Student: The target is a transferase. What is the site like?

Tutor: It spans several loops and a neighbouring helix. Every structure and binding outcome here is a computed prediction, not an assay result.

Student: The target sequence is MITEPDWNGRSSNPNGIVNIGENTKIRELVIINKPTEHETYIGNNCYLMNRCFVGHDCRIGNNVQLNPGCSVAGFVTINDYSCIGMNASIHQHSKIGKCCLIGAGSFFKGETPSGITWGGVPAKPIKVNNIGIERSDLSNNEKELIIHNAKLFIDRFKTSSNI
The starting minibinder is QKKFSDDQRKALEEFLDFMKDFIKDFSKFYDNASSKEYDERLSAFRAKAQELLEKLKEKGITAKDLLDFLSENVDEGNYAFNIMLDFLAEFAN

A model of the two together, with the target as the first chain:
Amino acid sequence: MITEPDWNGRSSNPNGIVNIGENTKIRELVIINKPTEHETYIGNNCYLMNRCFVGHDCRIGNNVQLNPGCSVAGFVTINDYSCIGMNASIHQHSKIGKCCLIGAGSFFKGETPSGITWGGVPAKPIKVNNIGIERSDLSNNEKELIIHNAKLFIDRFKTSSNI
Amino acid sequence: QKKFSDDQRKALEEFLDFMKDFIKDFSKFYDNASSKEYDERLSAFRAKAQELLEKLKEKGITAKDLLDFLSENVDEGNYAFNIMLDFLAEFAN
Repeated sequence: MITEPDWNGRSSNPNGIVNIGENTKIRELVIINKPTEHETYIGNNCYLMNRCFVGHDCRIGNNVQLNPGCSVAGFVTINDYSCIGMNASIHQHSKIGKCCLIGAGSFFKGETPSGITWGGVPAKPIKVNNIGIERSDLSNNEKELIIHNAKLFIDRFKTSSNI
Repeated sequence: QKKFSDDQRKALEEFLDFMKDFIKDFSKFYDNASSKEYDERLSAFRAKAQELLEKLKEKGITAKDLLDFLSENVDEGNYAFNIMLDFLAEFAN
């Protein structure tokens, strides 16, 4: 379950920790790598489903779902209430906001604001993740701000891309 | 677009300068910081953000007004900007 980071001959930091929060469920054949720097962190109430991989030095927040076979590379941040789809791949150093959905089989690289549904290879923003935002336990004020900002992001993406 | 008084605009520009500094500083330390260093630095930014947000609130600027202003000047897709939304949520009415 917890293993060494075997990337380009790198090894774990002997003083580094793997920190897993309360009520987090870890299913069969999940692999979590030790950190190369300070910490591989997984928060509370997460659901790590079968065969998912969590790379070294990740920071995964609370109430995150990693669906079967998804791969999260090193130094990735996934914030609260986000869901990574079955067999999706998250590129190293990516930063994913709250209440995001990365569609099954997608390849995500980069940063995303909270509240966005992404899909494809390479992943592109599809829409505001209204269902994911509403199902979260975030305050109504935070939900409203996330939705407002997510709409601005989607609208700007649509304006800047080919029709 | 909402028009702001000169006094409101000065406060908004002060927050924008802070936000640009936060984005720059965040990108330098986040991947290499321990959880303790991250929490300490974020706490300091949070304290300054709360101070500036209180000034904006005193001048009648809503969280929505601030977000619209920032989106014209900062990439909404930037992850550090989205961390700032947590600070805003505390001061929204």
Each round alters the template, the best design so far. What does N32K do in the binder's first helix?

Tutor: Predicted affinity rises. Lysine keeps the asparagine's backbone hydrogen bond to target H38 and adds a salt bridge to target E37, the likely source of the gain. N32K enters the template.

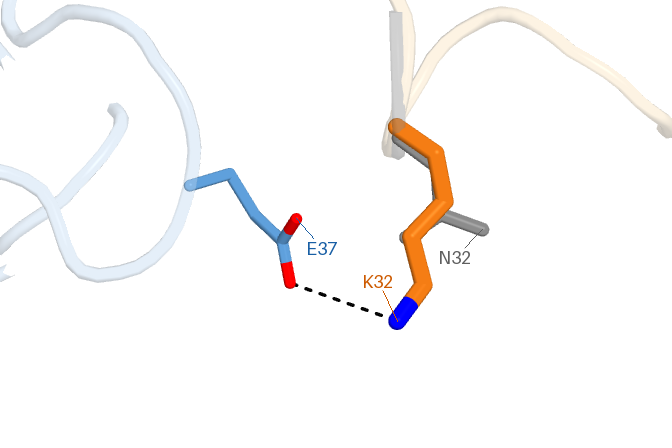
N32K near target E37, with the old side chain gray, the new one orange and target residues blue. Here and below, any dashes link polar atoms that lie close in one sampled model; the text goes by what most predictions agree on, which may be fewer bonds.

Student: What about E76P, in a binder loop?

Tutor: It is predicted to be tolerated, but is not kept. Proline gives up a salt bridge to target R156, while adding a backbone hydrogen bond to target N149 and packing against target L152. These may cancel out.

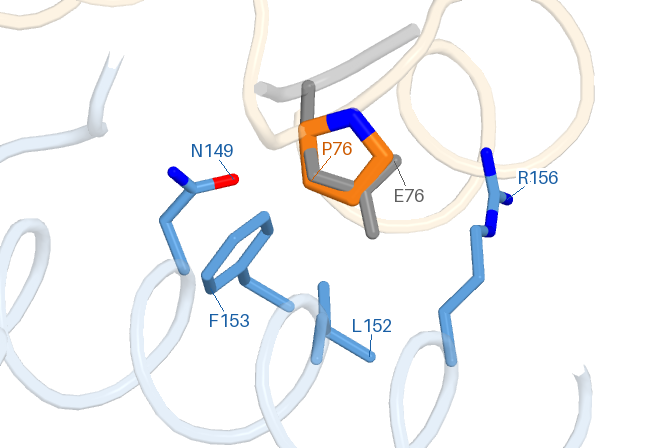
E76P with target N149, L152, F153 and R156.

Student: And Y79K, in the fourth helix?

Tutor: Predicted affinity falls sharply. Tyrosine lies against target T77, K95, I96, G97 and E111 and hydrogen-bonds to target N79. With lysine, no reliable binding arrangement emerges, perhaps because the ring is lost and a positive charge approaches target K95.

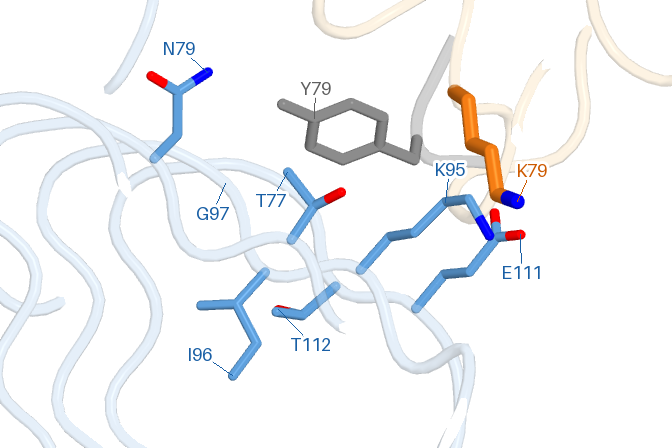
Y79K overlaid on the template's pose, with target N79, K95, I96 and E111.

Student: How does L85I fare, further along that helix?

Tutor: It is superior by the score and is carried forward. Both side chains rest on target N149, so the contacts leave the gain unexplained; isoleucine's branching may simply fit better.

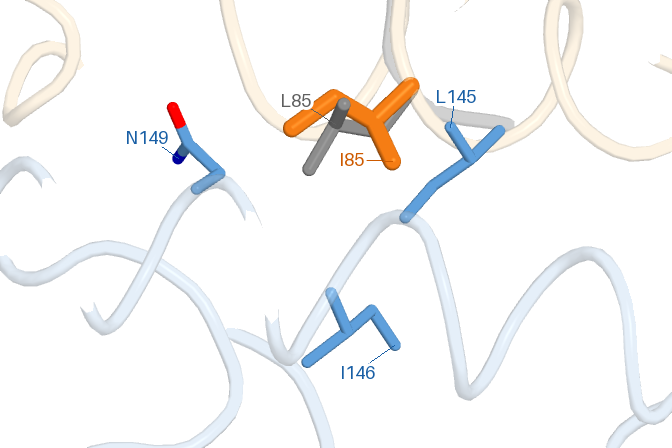
L85I with target L145, I146 and N149.

Student: What happens with L67S+S71Q+A89R, in the third and fourth helices?

Tutor: The combination is predicted to be severely damaging. In the template, L67 sits against target L145 and H148, S71 makes a backbone hydrogen bond to target R156, and A89 meets target E142. The variant cannot be placed with confidence. Lost hydrophobic packing or crowding could be responsible, but no replacement is isolated.

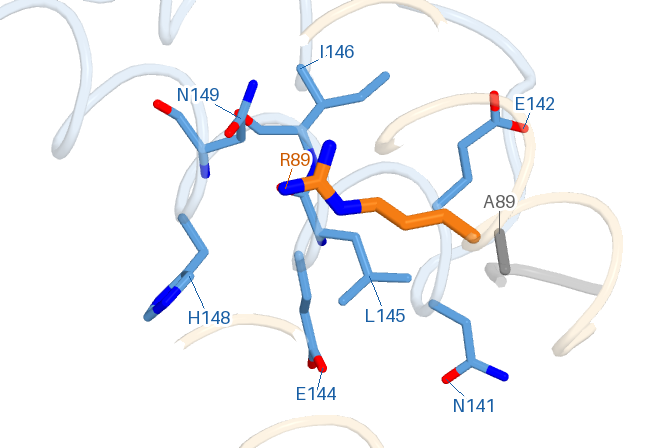
A89R overlaid on the template's pose, with target N141, E142 and L145.

Student: What does Y79E give?

Tutor: Predicted affinity falls. Glutamate keeps hydrogen bonds to target N79 and E111, but of tyrosine's packing only that on target K95 survives. Binder K32 also loses its salt bridge. Polar contacts apparently cannot replace the ring's broad surface.

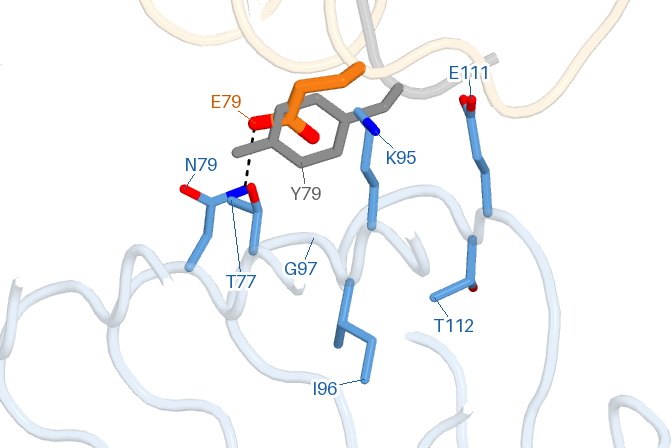
Y79E with target N79, K95 and E111.

Student: And K64T+F81H+N93S, spread over the third helix, fourth helix and tail?

Tutor: That is far inferior by the score. Position 64 still meets target H148, and position 93 still only grazes target N141. Histidine at 81 largely loses phenylalanine's contact with target N149, which makes it a suspect, though the blame cannot be assigned.

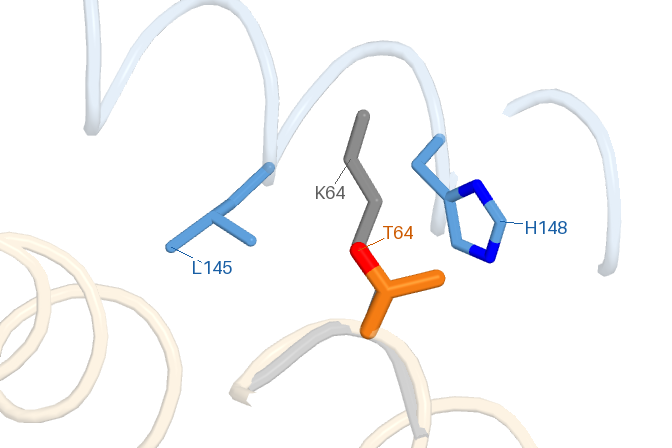
K64T with target L145 and H148.

Student: What comes of Y30I+E76P+L88M?

Tutor: The set is predicted to be advantageous, and all of it joins the template. In the first helix, isoleucine keeps tyrosine's packing on target K95 and its backbone bond to target R59, but loses target T77. Proline again trades the target R156 salt bridge for a backbone bond to target N149. Position 88, in the fourth helix, only brushes target L145 either way. E76P alone was neutral earlier, and the contacts single out no cause.

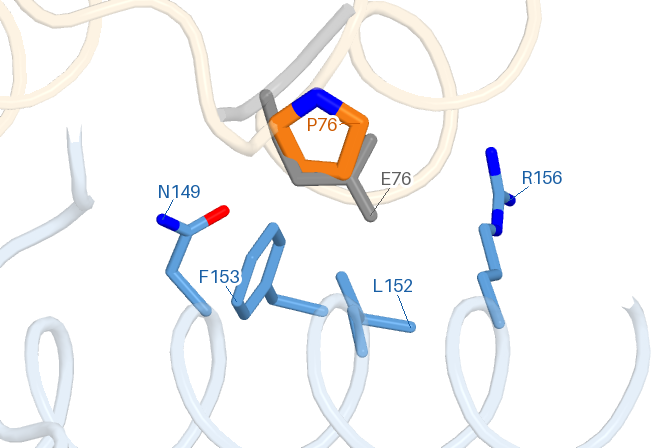
E76P with target N149, L152, F153 and R156.

Student: Does D31E, in the first helix, change anything?

Tutor: Predicted affinity holds steady, so aspartate stays. Both acids touch target F75, hydrogen-bond to target H93 and form a salt bridge with target K95. The extra length seems unimportant.

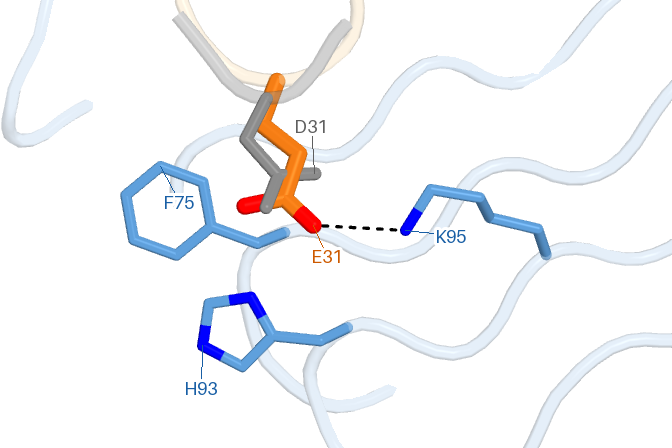
D31E with target F75, H93 and K95.

Student: And D31W?

Tutor: It is inferior by the score. Tryptophan lies against target F75, V76, H93 and K95, but forfeits the hydrogen bond and salt bridge. The carboxylate appears to be worth more here than added bulk.

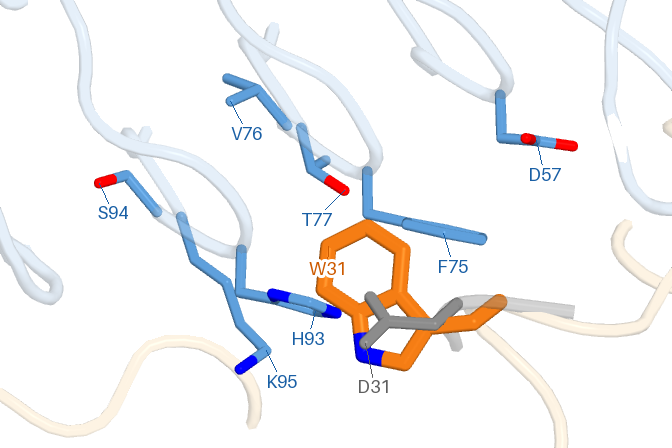
D31W with target F75, V76, H93 and K95.

Student: What about N82Y, in the fourth helix?

Tutor: Predicted affinity falls steeply. Asparagine nestles against target P113 and S114, hydrogen-bonding to the latter's backbone. Tyrosine instead lies against target N79, G97 and K98, and binder P76 loses its bond to target N149. The ring is probably too large for asparagine's niche.

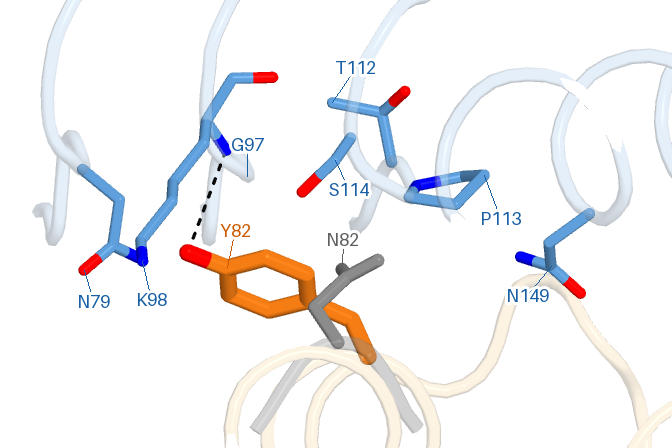
N82Y with target N79, G97, K98, P113 and S114.

Student: How does Y79F do?

Tutor: It is level by the score, and the template is unchanged. Phenylalanine preserves the packing and the backbone bond to target E111, without the hydrogen bond to target N79. This suggests that the ring matters much more than the hydroxyl.

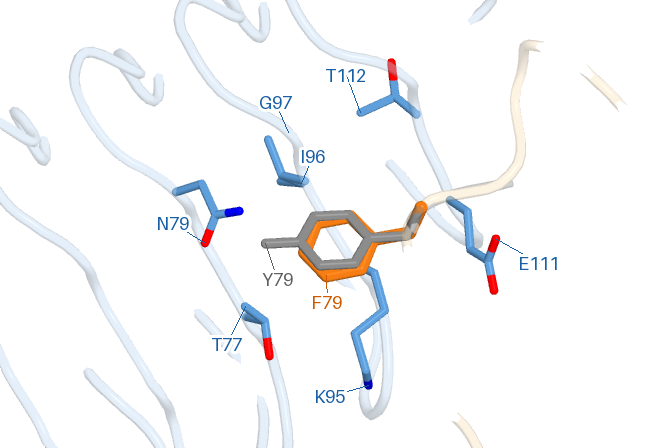
Y79F with target T77, N79, K95, I96 and E111.

Student: And N93D, at the binder's C-terminus?

Tutor: It is predicted to be tolerated, and is not adopted. Aspartate hydrogen-bonds to target N141, which asparagine scarcely reaches. A bond from a mobile chain end may be worth little.

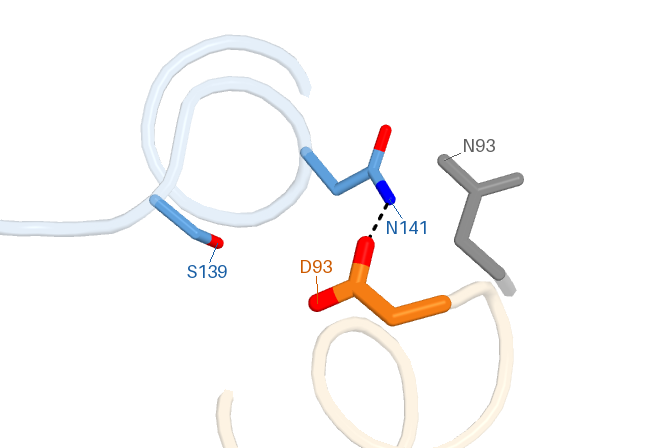
N93D with target S139 and N141.

Student: What does K32R+Y38W+P76R do?

Tutor: Predicted affinity falls. R32 forms a salt bridge with target E37, which K32 merely touches in this template, and W38, in the second helix, lies against target R59 as tyrosine does. R76 meets target N149, L152 and F153 but loses proline's packing on target R156. Repulsion between those arginines is possible, though the replacements cannot be judged separately.

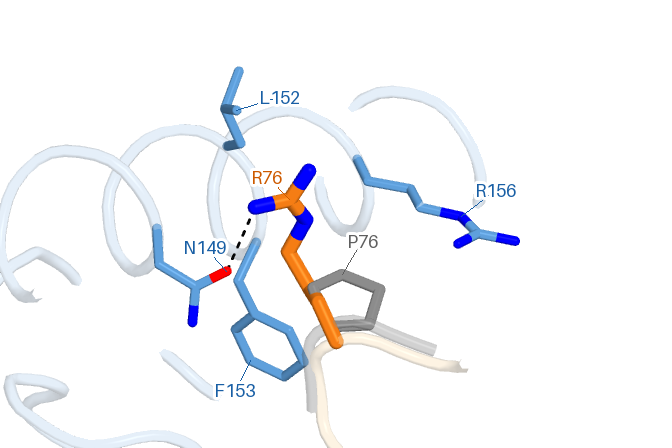
P76R with target N149, L152, F153 and R156.

Student: What about Y79Q?

Tutor: It is predicted to be damaging. Glutamine hydrogen-bonds to the backbone of target K95 and T112, yet loses most of tyrosine's packing. Since even an uncharged polar residue falls short, the missing ring is the likeliest common cause at this position.

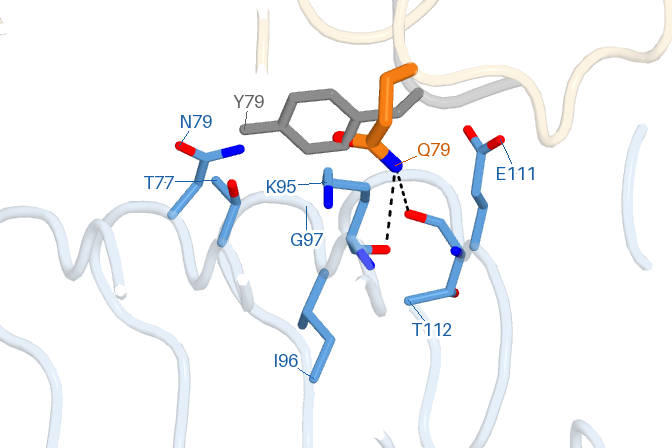
Y79Q with target K95, E111 and T112.

Student: And K64R, in the third helix?

Tutor: Predicted affinity is essentially unchanged, so lysine remains. Both long, positive side chains lean on target H148 and seem interchangeable.

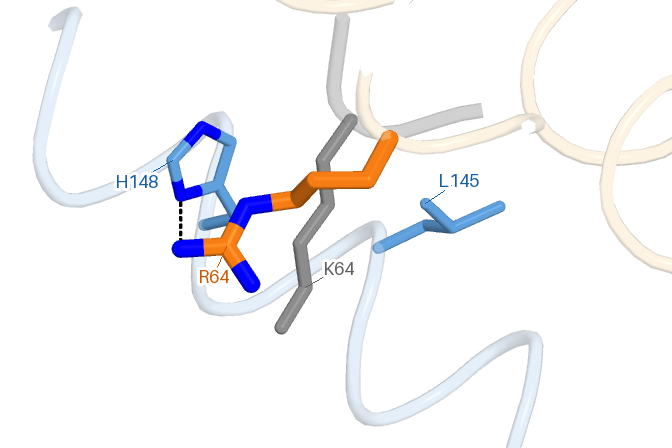
K64R with target L145 and H148.

Student: How does S35P fare, at the start of the second helix?

Tutor: It is superior by the score and goes into the template. Serine's hydrogen bonds to target E39 give way to proline's packing against target H38 and E39. Nearby, binder K32 regains its salt bridge to target E37 and its backbone bond to target H38. Proline often suits the first turn of a helix and may steady this segment.

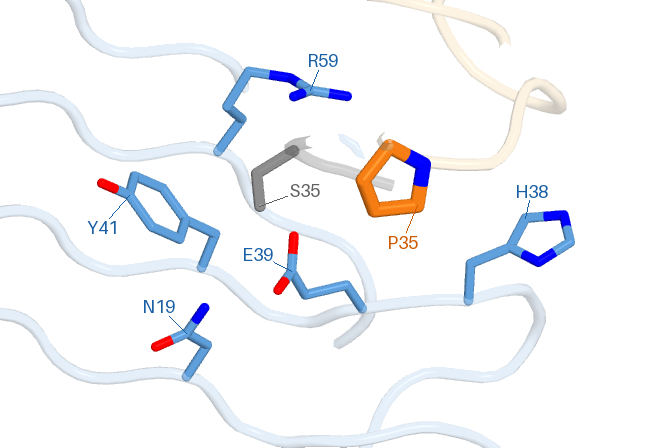
S35P with target H38, E39 and Y41.

Student: What about the loop replacements A33S+G77A+N78S?

Tutor: Predicted affinity falls. S33 gains hydrogen bonds to target R59, whereas alanine only skims target H38. Positions 77 and 78 remain marginal contacts near target E111. However, binder Y38 leaves target R59, and binder P76 loses its hold on target N149 and L152. Removing glycine might strain that loop, but this is not isolated.

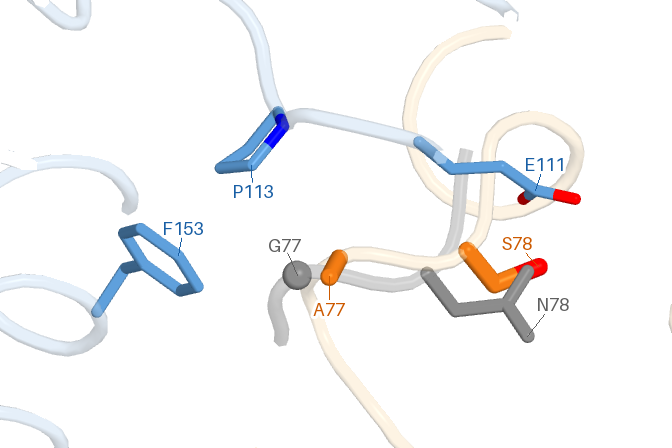
G77A+N78S with target E111, P113 and F153.

Student: Which design is best overall?

Tutor: The template carrying Y30I+N32K+S35P+E76P+L85I+L88M. It is far superior to the start by the score, and its interface is confidently predicted. Its sequence is QKKFSDDQRKALEEFLDFMKDFIKDFSKFIDKASPKEYDERLSAFRAKAQELLEKLKEKGITAKDLLDFLSENVDPGNYAFNIMIDFMAEFAN

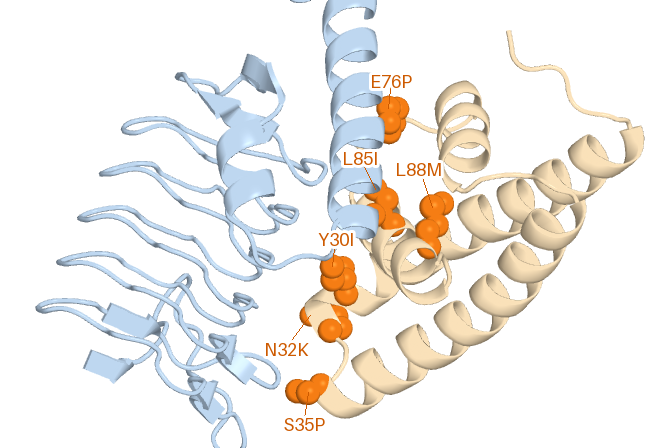
The final complex, with the target pale blue, the binder pale orange and side chains that differ from the start as orange spheres.

Student: So what does this target want from a binder?

Tutor: Along the target's loops, the predictions favor an aromatic ring at binder position 79 against target K95, I96 and E111, and a small hydrogen-bonding residue such as asparagine at 82 beside target S114. They also favor an acid at 31 for target H93 and K95, lysine at 32 for target E37, and proline at 35 against target H38 and E39.

Against the target's helix, they favor isoleucine at 85. The best design also packs L67 and P76 there and retains F81, although their individual worth is less certain.

The predictions argue against charged or polar substitutes for the ring at 79 and bulky aromatics at 31 or 82. They also discourage trading packing for extra hydrogen bonds, which by themselves do not reliably raise predicted affinity.